Client: The target is bacterial small ribosomal subunit protein bS16: MVVIRLARGGAKKRPFFNIVAADSRNRRDGRFIERVGYYNPVASGAEKGLVVNTERLAYWEQNGAQLSPTVARLVKQAAKAAA

The starting antibody Fv, each chain numbered sequentially: VH: EVQLVQSGAEVKKPGASVKVSCKASGYTFTDYSMHWVRQAPGQGLEWIGGIELDSGGTIYRRKFQGRVTMTADTSTSTVYMELSSLRSEDTAVYYCAREYIFILEYWGQGTLVTVSS VL: DVQVTQSPSSLSASVGDRVTITCRSSQSVEDEDGLSLLSWYLHKPGKAPQLLIYEVSNRASGVPDRFSGSGSGTDFTLTISSLQPEDFATYYCMQQEGDHQTFGQGTKVEIK

Predicted structure:
Amino acid sequence: MVVIRLARGGAKKRPFFNIVAADSRNRRDGRFIERVGYYNPVASGAEKGLVVNTERLAYWEQNGAQLSPTVARLVKQAAKAAA
Amino acid sequence: EVQLVQSGAEVKKPGASVKVSCKASGYTFTDYSMHWVRQAPGQGLEWIGGIELDSGGTIYRRKFQGRVTMTADTSTSTVYMELSSLRSEDTAVYYCAREYIFILEYWGQGTLVTVSS
Amino acid sequence: DVQVTQSPSSLSASVGDRVTITCRSSQSVEDEDGLSLLSWYLHKPGKAPQLLIYEVSNRASGVPDRFSGSGSGTDFTLTISSLQPEDFATYYCMQQEGDHQTFGQGTKVEIK
Repeated sequence: MVVIRLARGGAKKRPFFNIVAADSRNRRDGRFIERVGYYNPVASGAEKGLVVNTERLAYWEQNGAQLSPTVARLVKQAAKAAA
Repeated sequence: EVQLVQSGAEVKKPGASVKVSCKASGYTFTDYSMHWVRQAPGQGLEWIGGIELDSGGTIYRRKFQGRVTMTADTSTSTVYMELSSLRSEDTAVYYCAREYIFILEYWGQGTLVTVSS
Repeated sequence: DVQVTQSPSSLSASVGDRVTITCRSSQSVEDEDGLSLLSWYLHKPGKAPQLLIYEVSNRASGVPDRFSGSGSGTDFTLTISSLQPEDFATYYCMQQEGDHQTFGQGTKVEIK
């Protein structure tokens, strides 16, 4: 089953999360199929802290992928912040 | 600048209702959720609930379920919290606060509601 | 329902002291995605609460670096490395779990 979830990215103790389509049997921070966005909780200035590729997310949702609860909240907020 | 301006202090009797307003400016009103938090005298902060302004969807702390109603008027960018069947322990300062990505960064000035016989 | 308990309920300290406040949740704060939604707020009488720390350890904009947060699981800590006169306030941790928010009961910090 494909899930859309966060996977910890980045290095050197800087929090950064990829939003990924992955096989639900894989480890959370392991192998994934596609990155569909990111969440950077420490973004500053002109950096975007939350980016979602809505076209790729829609593709995966149409094909039965389920969003983790946290990703669902982030996706909702990303849609609002598009303005 | 983001500003949240609340209605003035209220004095109510037990059993009455109160409706506190929170007028937002400086941002796109429907892009965010609004939460209400109160502080009774000598007590800590207590989350009451929140409203998503794009959908009108609400979530209330179980303690307040059935007594609280949150609504919004998008034409005036104003959120309302109505608390019914007031008791003396509902005496508190009530704050509205805007949520973005899991935090309450912008707060209203607070509204004192006093419930006394 | 999530229960969030702070310790101590109050403390007195001198300017320049290191102050540590703890926050304990009745259940793990880390969600299924590895995100820990634990924040710290400062509240002074007559003023609105102010965000200090979010997601355990990230300082909000404009917050002095003497404030730091740490912890994992159910146990979290706010540290003020060198207490200043303006730090007299009540401090709250807050856990977000799903759509619900739960504040700790608060820790009042008094300057001797």

Consultant: The structures and outcomes here are all computed predictions, untested by experiment.

Client: The first round pairs VH F102L with VL L37R. VH Phe102 rests against target Thr70, Arg73 and Leu74; VL Leu37 has no steady contact. Might the variant be expected to bind more poorly?

Consultant: Yes, far poorer binding is expected, and no reliable pose emerges. Losing the ring or adding positive charge near target Arg73 could be responsible.

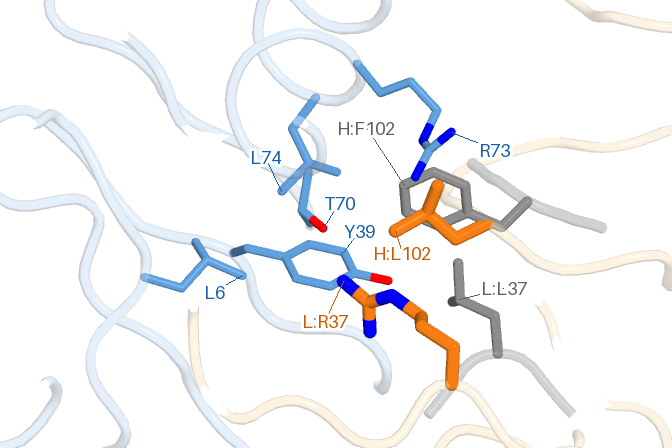
VH F102L and VL L37R by target Thr70, Arg73 and Leu74, with old side chains gray, new ones orange and target residues blue. Each close-up shows one of several predicted models, with close polar atoms joined by dashes; the description keeps to bonds found in a majority of the models.

Client: Next come VH E52S, VL L35Y and VL V56I. VH Glu52 salt-bridges target Lys76, VL Leu35 meets target Leu6, Phe17 and Tyr39, and VL Val56 lacks a steady partner. Tighter or looser than the parent?

Consultant: Much looser, by prediction, with no settled placement. The lost charge pair or a crowding tyrosine may explain it.

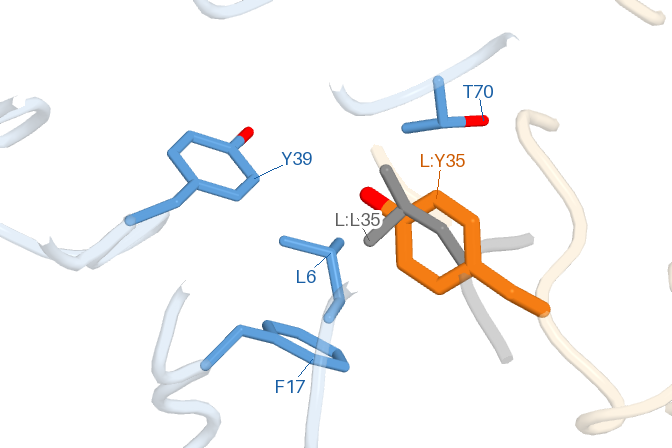
VL L35Y, overlaid on the parent's pose, by target Leu6, Phe17 and Tyr39.

Client: VL Asn58 touches target Val42, and the VL Gly98 backbone hydrogen-bonds to target Arg73. Do VL N58T and G98P make a stronger binder?

Consultant: No, it is predicted to be far weaker, its pose uncertain. Proline may distort the loop, though neither mutation is isolated.

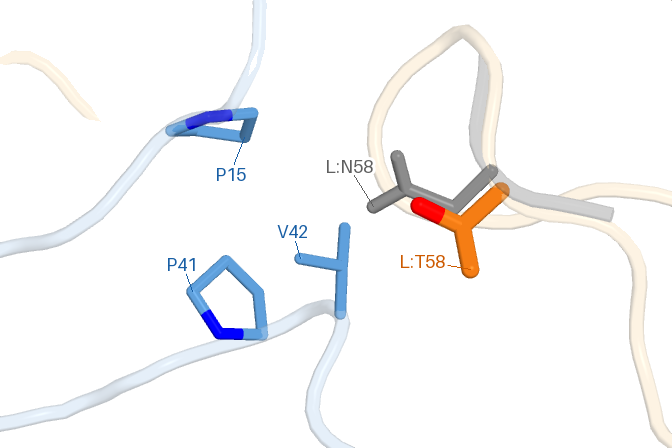
VL N58T by target Pro15, Pro41 and Val42.

Client: VL Gln96 makes no lasting contact. Evaluate VL Q96D: better, worse or equivalent?

Consultant: A better predicted binder, and the new parent. The aspartate salt-bridges target Arg73, probably the source of the gain, and VH Phe102 adds contact with target Tyr39.

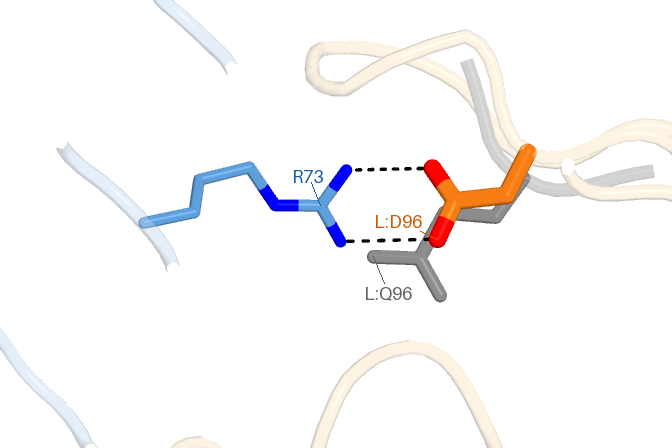
VL Q96D by target Arg73.

Client: VH Ser55 grazes target Lys76, while VH Phe102 lies against target Tyr39, Thr70, Arg73 and Leu74. Gain, loss or no change from VH S55A and F102Y?

Consultant: A large predicted loss, without a dependable pose. Tyrosine's hydroxyl may fit badly among those residues, but the alanine could contribute.

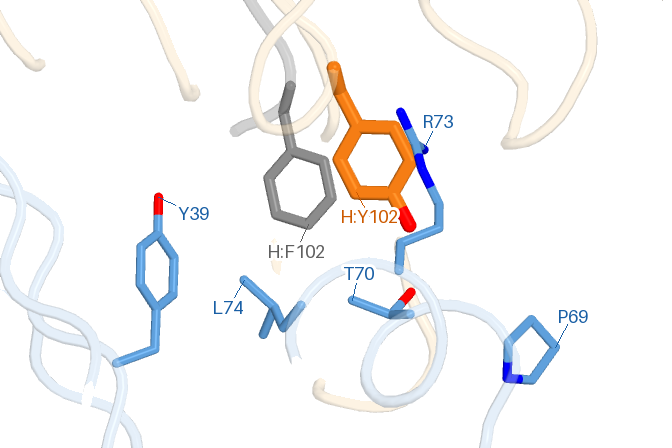
VH F102Y, overlaid on the parent's pose, by target Tyr39, Arg73 and Leu74.

Client: VL Leu35 contacts target Leu6, Phe17 and Tyr39, VL Arg59 has no steady partner, and VL Gly98 now only brushes target Arg73. Might VL L35G, R59T and G98V weaken binding?

Consultant: Yes, far poorer binding is expected, with no clear placement. Glycine plausibly leaves that hydrophobic patch uncovered.

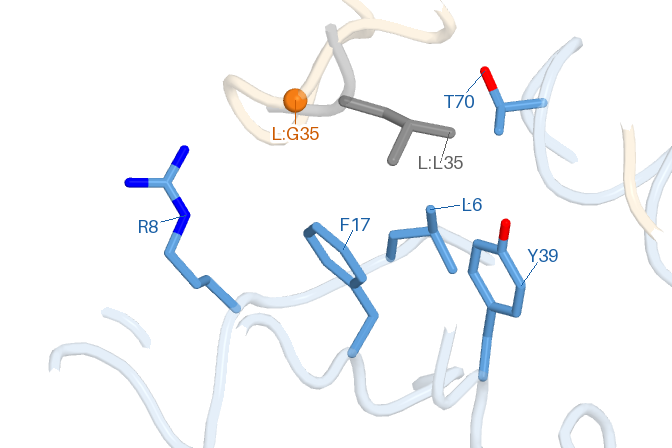
VL L35G by target Leu6, Phe17 and Tyr39.

Client: Now VH D31N, S33D and I101L. VH Asp31 touches target Lys80, and VH Ile101 target Tyr39 and Gln77; their backbones hydrogen-bond to that lysine and glutamine respectively. VH Ser33 has no stable contact. Tighter or looser?

Consultant: Tighter in the model, so all three carry forward. VH Asp33 salt-bridges target Lys80, and VH Leu101 keeps the packing while the backbone bond to target Gln77 passes to VH Asn31. VL Leu35 loses target Leu6. The new charge pair may help, but its share is unknown.

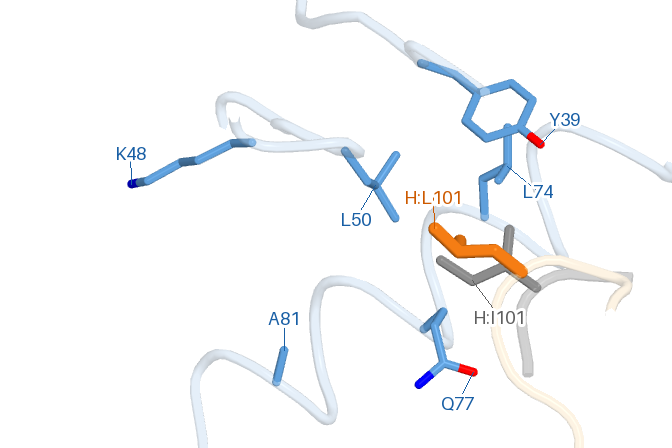
VH I101L by target Tyr39, Leu74 and Gln77.

Client: VH Asp54 lies against target Lys80 and salt-bridges it; VH Tyr100 skims target Gln77. Is the VH D54N, Y100F variant stronger?

Consultant: No, it is modelled as far weaker, with no trustworthy pose. Removing either the charge or the hydroxyl could matter.

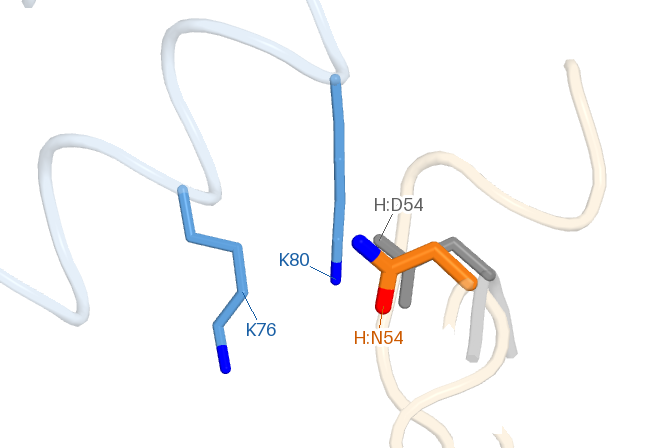
VH D54N by target Lys76 and Lys80.

Client: VH Glu99 salt-bridges target Arg73; VL Asp99 has no steady contact. Evaluate VH E99N with VL D99G: better, worse or equivalent?

Consultant: Better, by prediction, and this becomes the parent. VH Asn99 just grazes target Gln77, and VL Gly99 target Arg73. VH Leu101 gains target Leu74, while VL Leu35 regains target Leu6 and loses Tyr39. With a salt bridge gone, the contacts don't readily explain the gain.

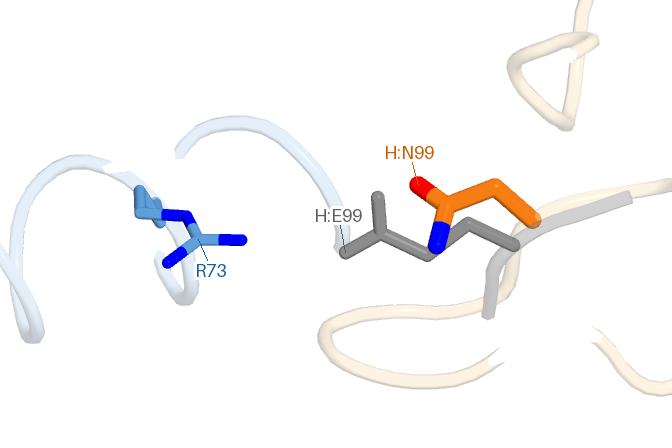
VH E99N by target Arg73.

Client: VH Glu52 pairs with target Lys76. VL Asp33 sits against target Leu6, hydrogen-bonding to its backbone and to target Ser68. Gain, loss or no change from VH E52D and VL D33W?

Consultant: A large computed loss. VH Asp52 bridges target Lys76 and Lys80, though VH Asp54 loses its packing there. VL Trp33 spreads over target Arg5, Leu6, Arg28 and Ser68, which probably cannot replace the lost hydrogen bonds.

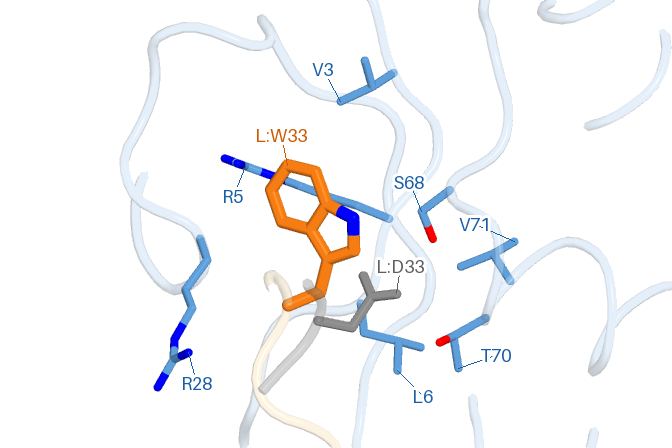
VL D33W by target Arg5, Leu6, Arg28 and Ser68.

Client: VL Leu35 touches target Leu6 and Phe17. Might VL L35I be expected to bind more poorly?

Consultant: No; predicted binding is similar, and the parent stays. Isoleucine keeps both contacts and adds target Tyr39, while the VL Gly34 backbone bonds to target Arg8. Either branched hydrophobic residue seems to suit.

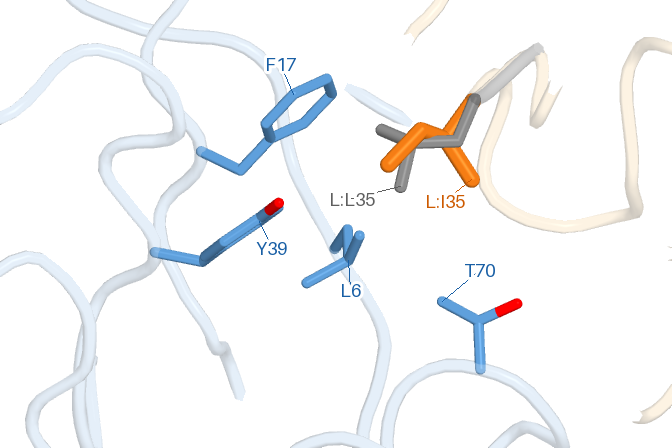
VL L35I by target Leu6, Phe17 and Tyr39.

Client: VL Tyr54, a framework residue, leans on target Pro41 and hydrogen-bonds to its backbone; VL Asn58 meets target Val42. Tighter or looser with VL Y54V and N58W?

Consultant: Looser, as modelled. The tryptophan covers target Pro15 and Val42, but valine hardly reaches target Pro41. Losing the tyrosine's ring and hydrogen bond likely outweighs the added contact.

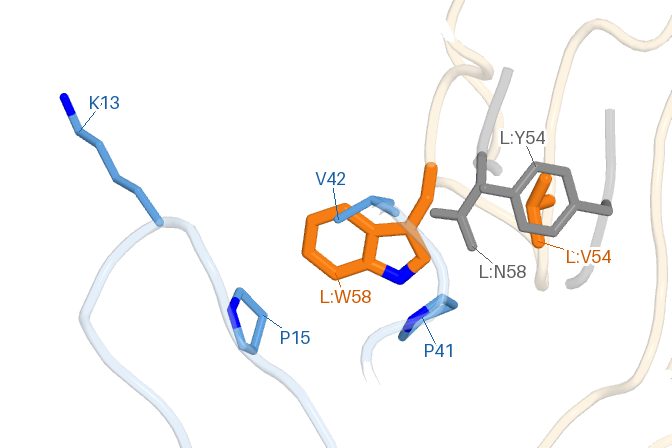
VL Y54V and N58W by target Pro15, Pro41 and Val42.

Client: VL Leu37 brushes target Arg73, and VL Glu55 rests against target Tyr39 with a hydrogen bond. Is the VL L37R, E55Y variant stronger?

Consultant: No, far weaker binding is predicted, and the pose is unresolved. Arginine may repel target Arg73, or tyrosine may disrupt that hydrogen bond.

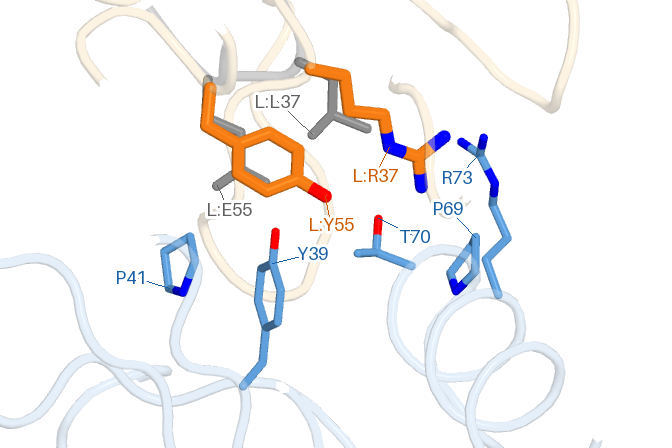
VL E55Y and L37R, overlaid on the parent's pose, by target Tyr39 and Arg73.

Client: VL Asp33 hydrogen-bonds to target Leu6 and Ser68; VL Gly98 skims target Arg73. Evaluate VL D33T with G98E: better, worse or equivalent?

Consultant: A far worse predicted binder. Threonine touches target Leu6 but makes neither bond, and glutamate only grazes target Pro69 and Arg73. Those hydrogen bonds again look important.

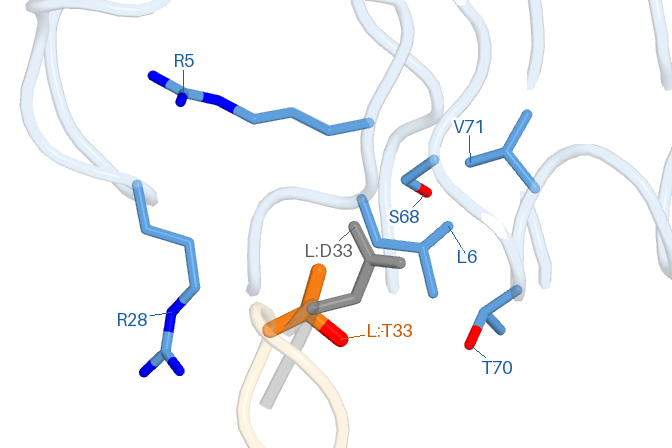
VL D33T by target Leu6 and Ser68.

Client: VH Glu52 pairs with target Lys76, VH Phe102 contacts target Tyr39, Arg73 and Leu74, and VL Gly99 brushes that arginine. Gain, loss or no change from VH E52Q, VH F102M and VL G99D?

Consultant: A large loss is expected. Glutamine offers target Lys76 only a hydrogen bond, methionine trades target Tyr39 for Thr70, and aspartate finds no steady partner. The missing charge and ring may both count.

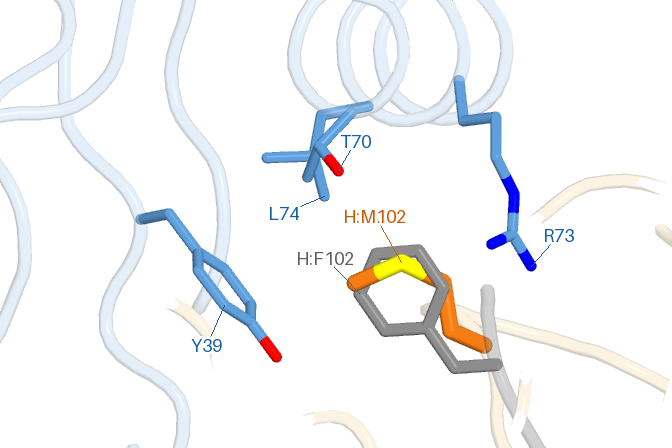
VH F102M by target Tyr39, Thr70, Arg73 and Leu74.

Client: VH Asp54 now touches target Lys80 without a salt bridge, and VL Gly98 grazes target Arg73. Might VH D54N with VL G98L bind more poorly?

Consultant: No; similar binding is expected, so the parent stands. Asparagine keeps the contact, and leucine reaches target Pro69. This parent apparently needs neither that charge nor that glycine.

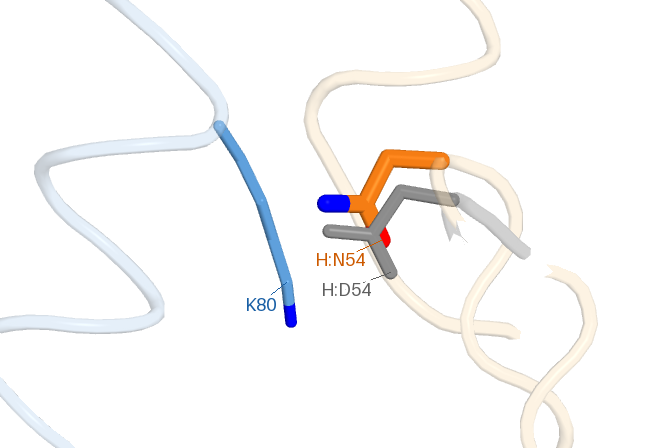
VH D54N by target Lys80.

Client: VH Glu52 and VL Asp96 salt-bridge target Lys76 and Arg73 respectively, and VH Asp54 touches target Lys80. Tighter or looser with VH E52I, VH D54L and VL D96T?

Consultant: Far looser by prediction, with no convincing pose. Stripping three acids from opposite a basic helix probably removes much of the attraction.

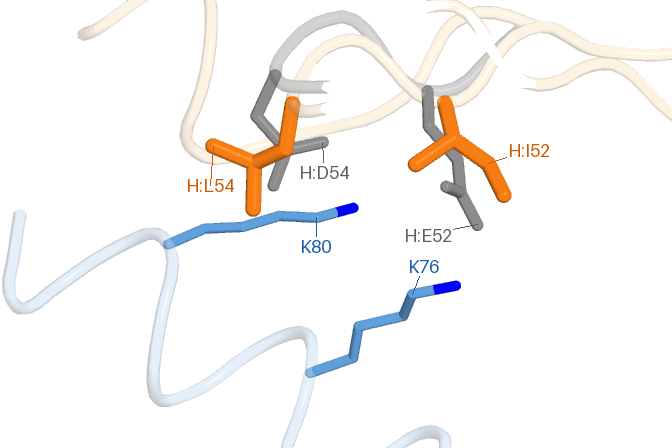
VH D54L and E52I, overlaid on the parent's pose, by target Lys76 and Lys80.

Client: VH Glu52 bridges to target Lys76, and VH Phe102 meets target Tyr39, Arg73 and Leu74. Is the VH E52T, F102L variant stronger?

Consultant: No, it is computed to be far weaker. Threonine touches target Lys76 without a charge pair, and the new leucine misses target Tyr39. Either loss could be responsible.

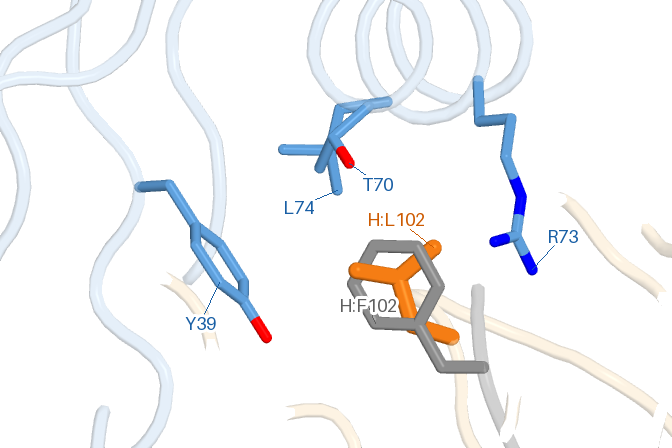
VH F102L by target Tyr39, Arg73 and Leu74.

Client: Which design is best overall?

Consultant: The one carrying VH D31N, S33D, E99N and I101L with VL Q96D and D99G. It has a confidently modelled interface and is predicted to bind far better than the start: VH: EVQLVQSGAEVKKPGASVKVSCKASGYTFTNYDMHWVRQAPGQGLEWIGGIELDSGGTIYRRKFQGRVTMTADTSTSTVYMELSSLRSEDTAVYYCARNYLFILEYWGQGTLVTVSS VL: DVQVTQSPSSLSASVGDRVTITCRSSQSVEDEDGLSLLSWYLHKPGKAPQLLIYEVSNRASGVPDRFSGSGSGTDFTLTISSLQPEDFATYYCMQDEGGHQTFGQGTKVEIK

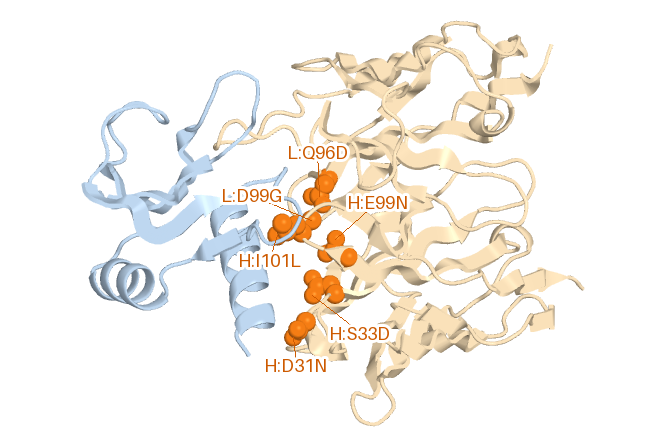
The final complex, target pale blue and binder pale orange, with side chains that differ from the start as orange spheres.

Client: What does this target want from a binder?

Consultant: The predictions favor well-placed acids facing its basic helix: VL Asp96 for target Arg73, VH Glu52 for target Lys76 and VH Asp33 for target Lys80. Not every acid is needed, as VH E99N with VL D99G suggests.

They also favor hydrophobic cover: VH Leu101 and Phe102 over target Tyr39 and Leu74, and leucine or isoleucine at VL 35 over target Leu6 and Phe17. VL Asp33, Tyr54 and Glu55 supply hydrogen bonds worth keeping.

They argue against neutralizing VH Glu52, replacing VH Phe102 or VL Asp33, and placing arginine at VL 37 or glycine or tyrosine at VL 35. Those warnings come from combined mutations, so individual blame remains an inference.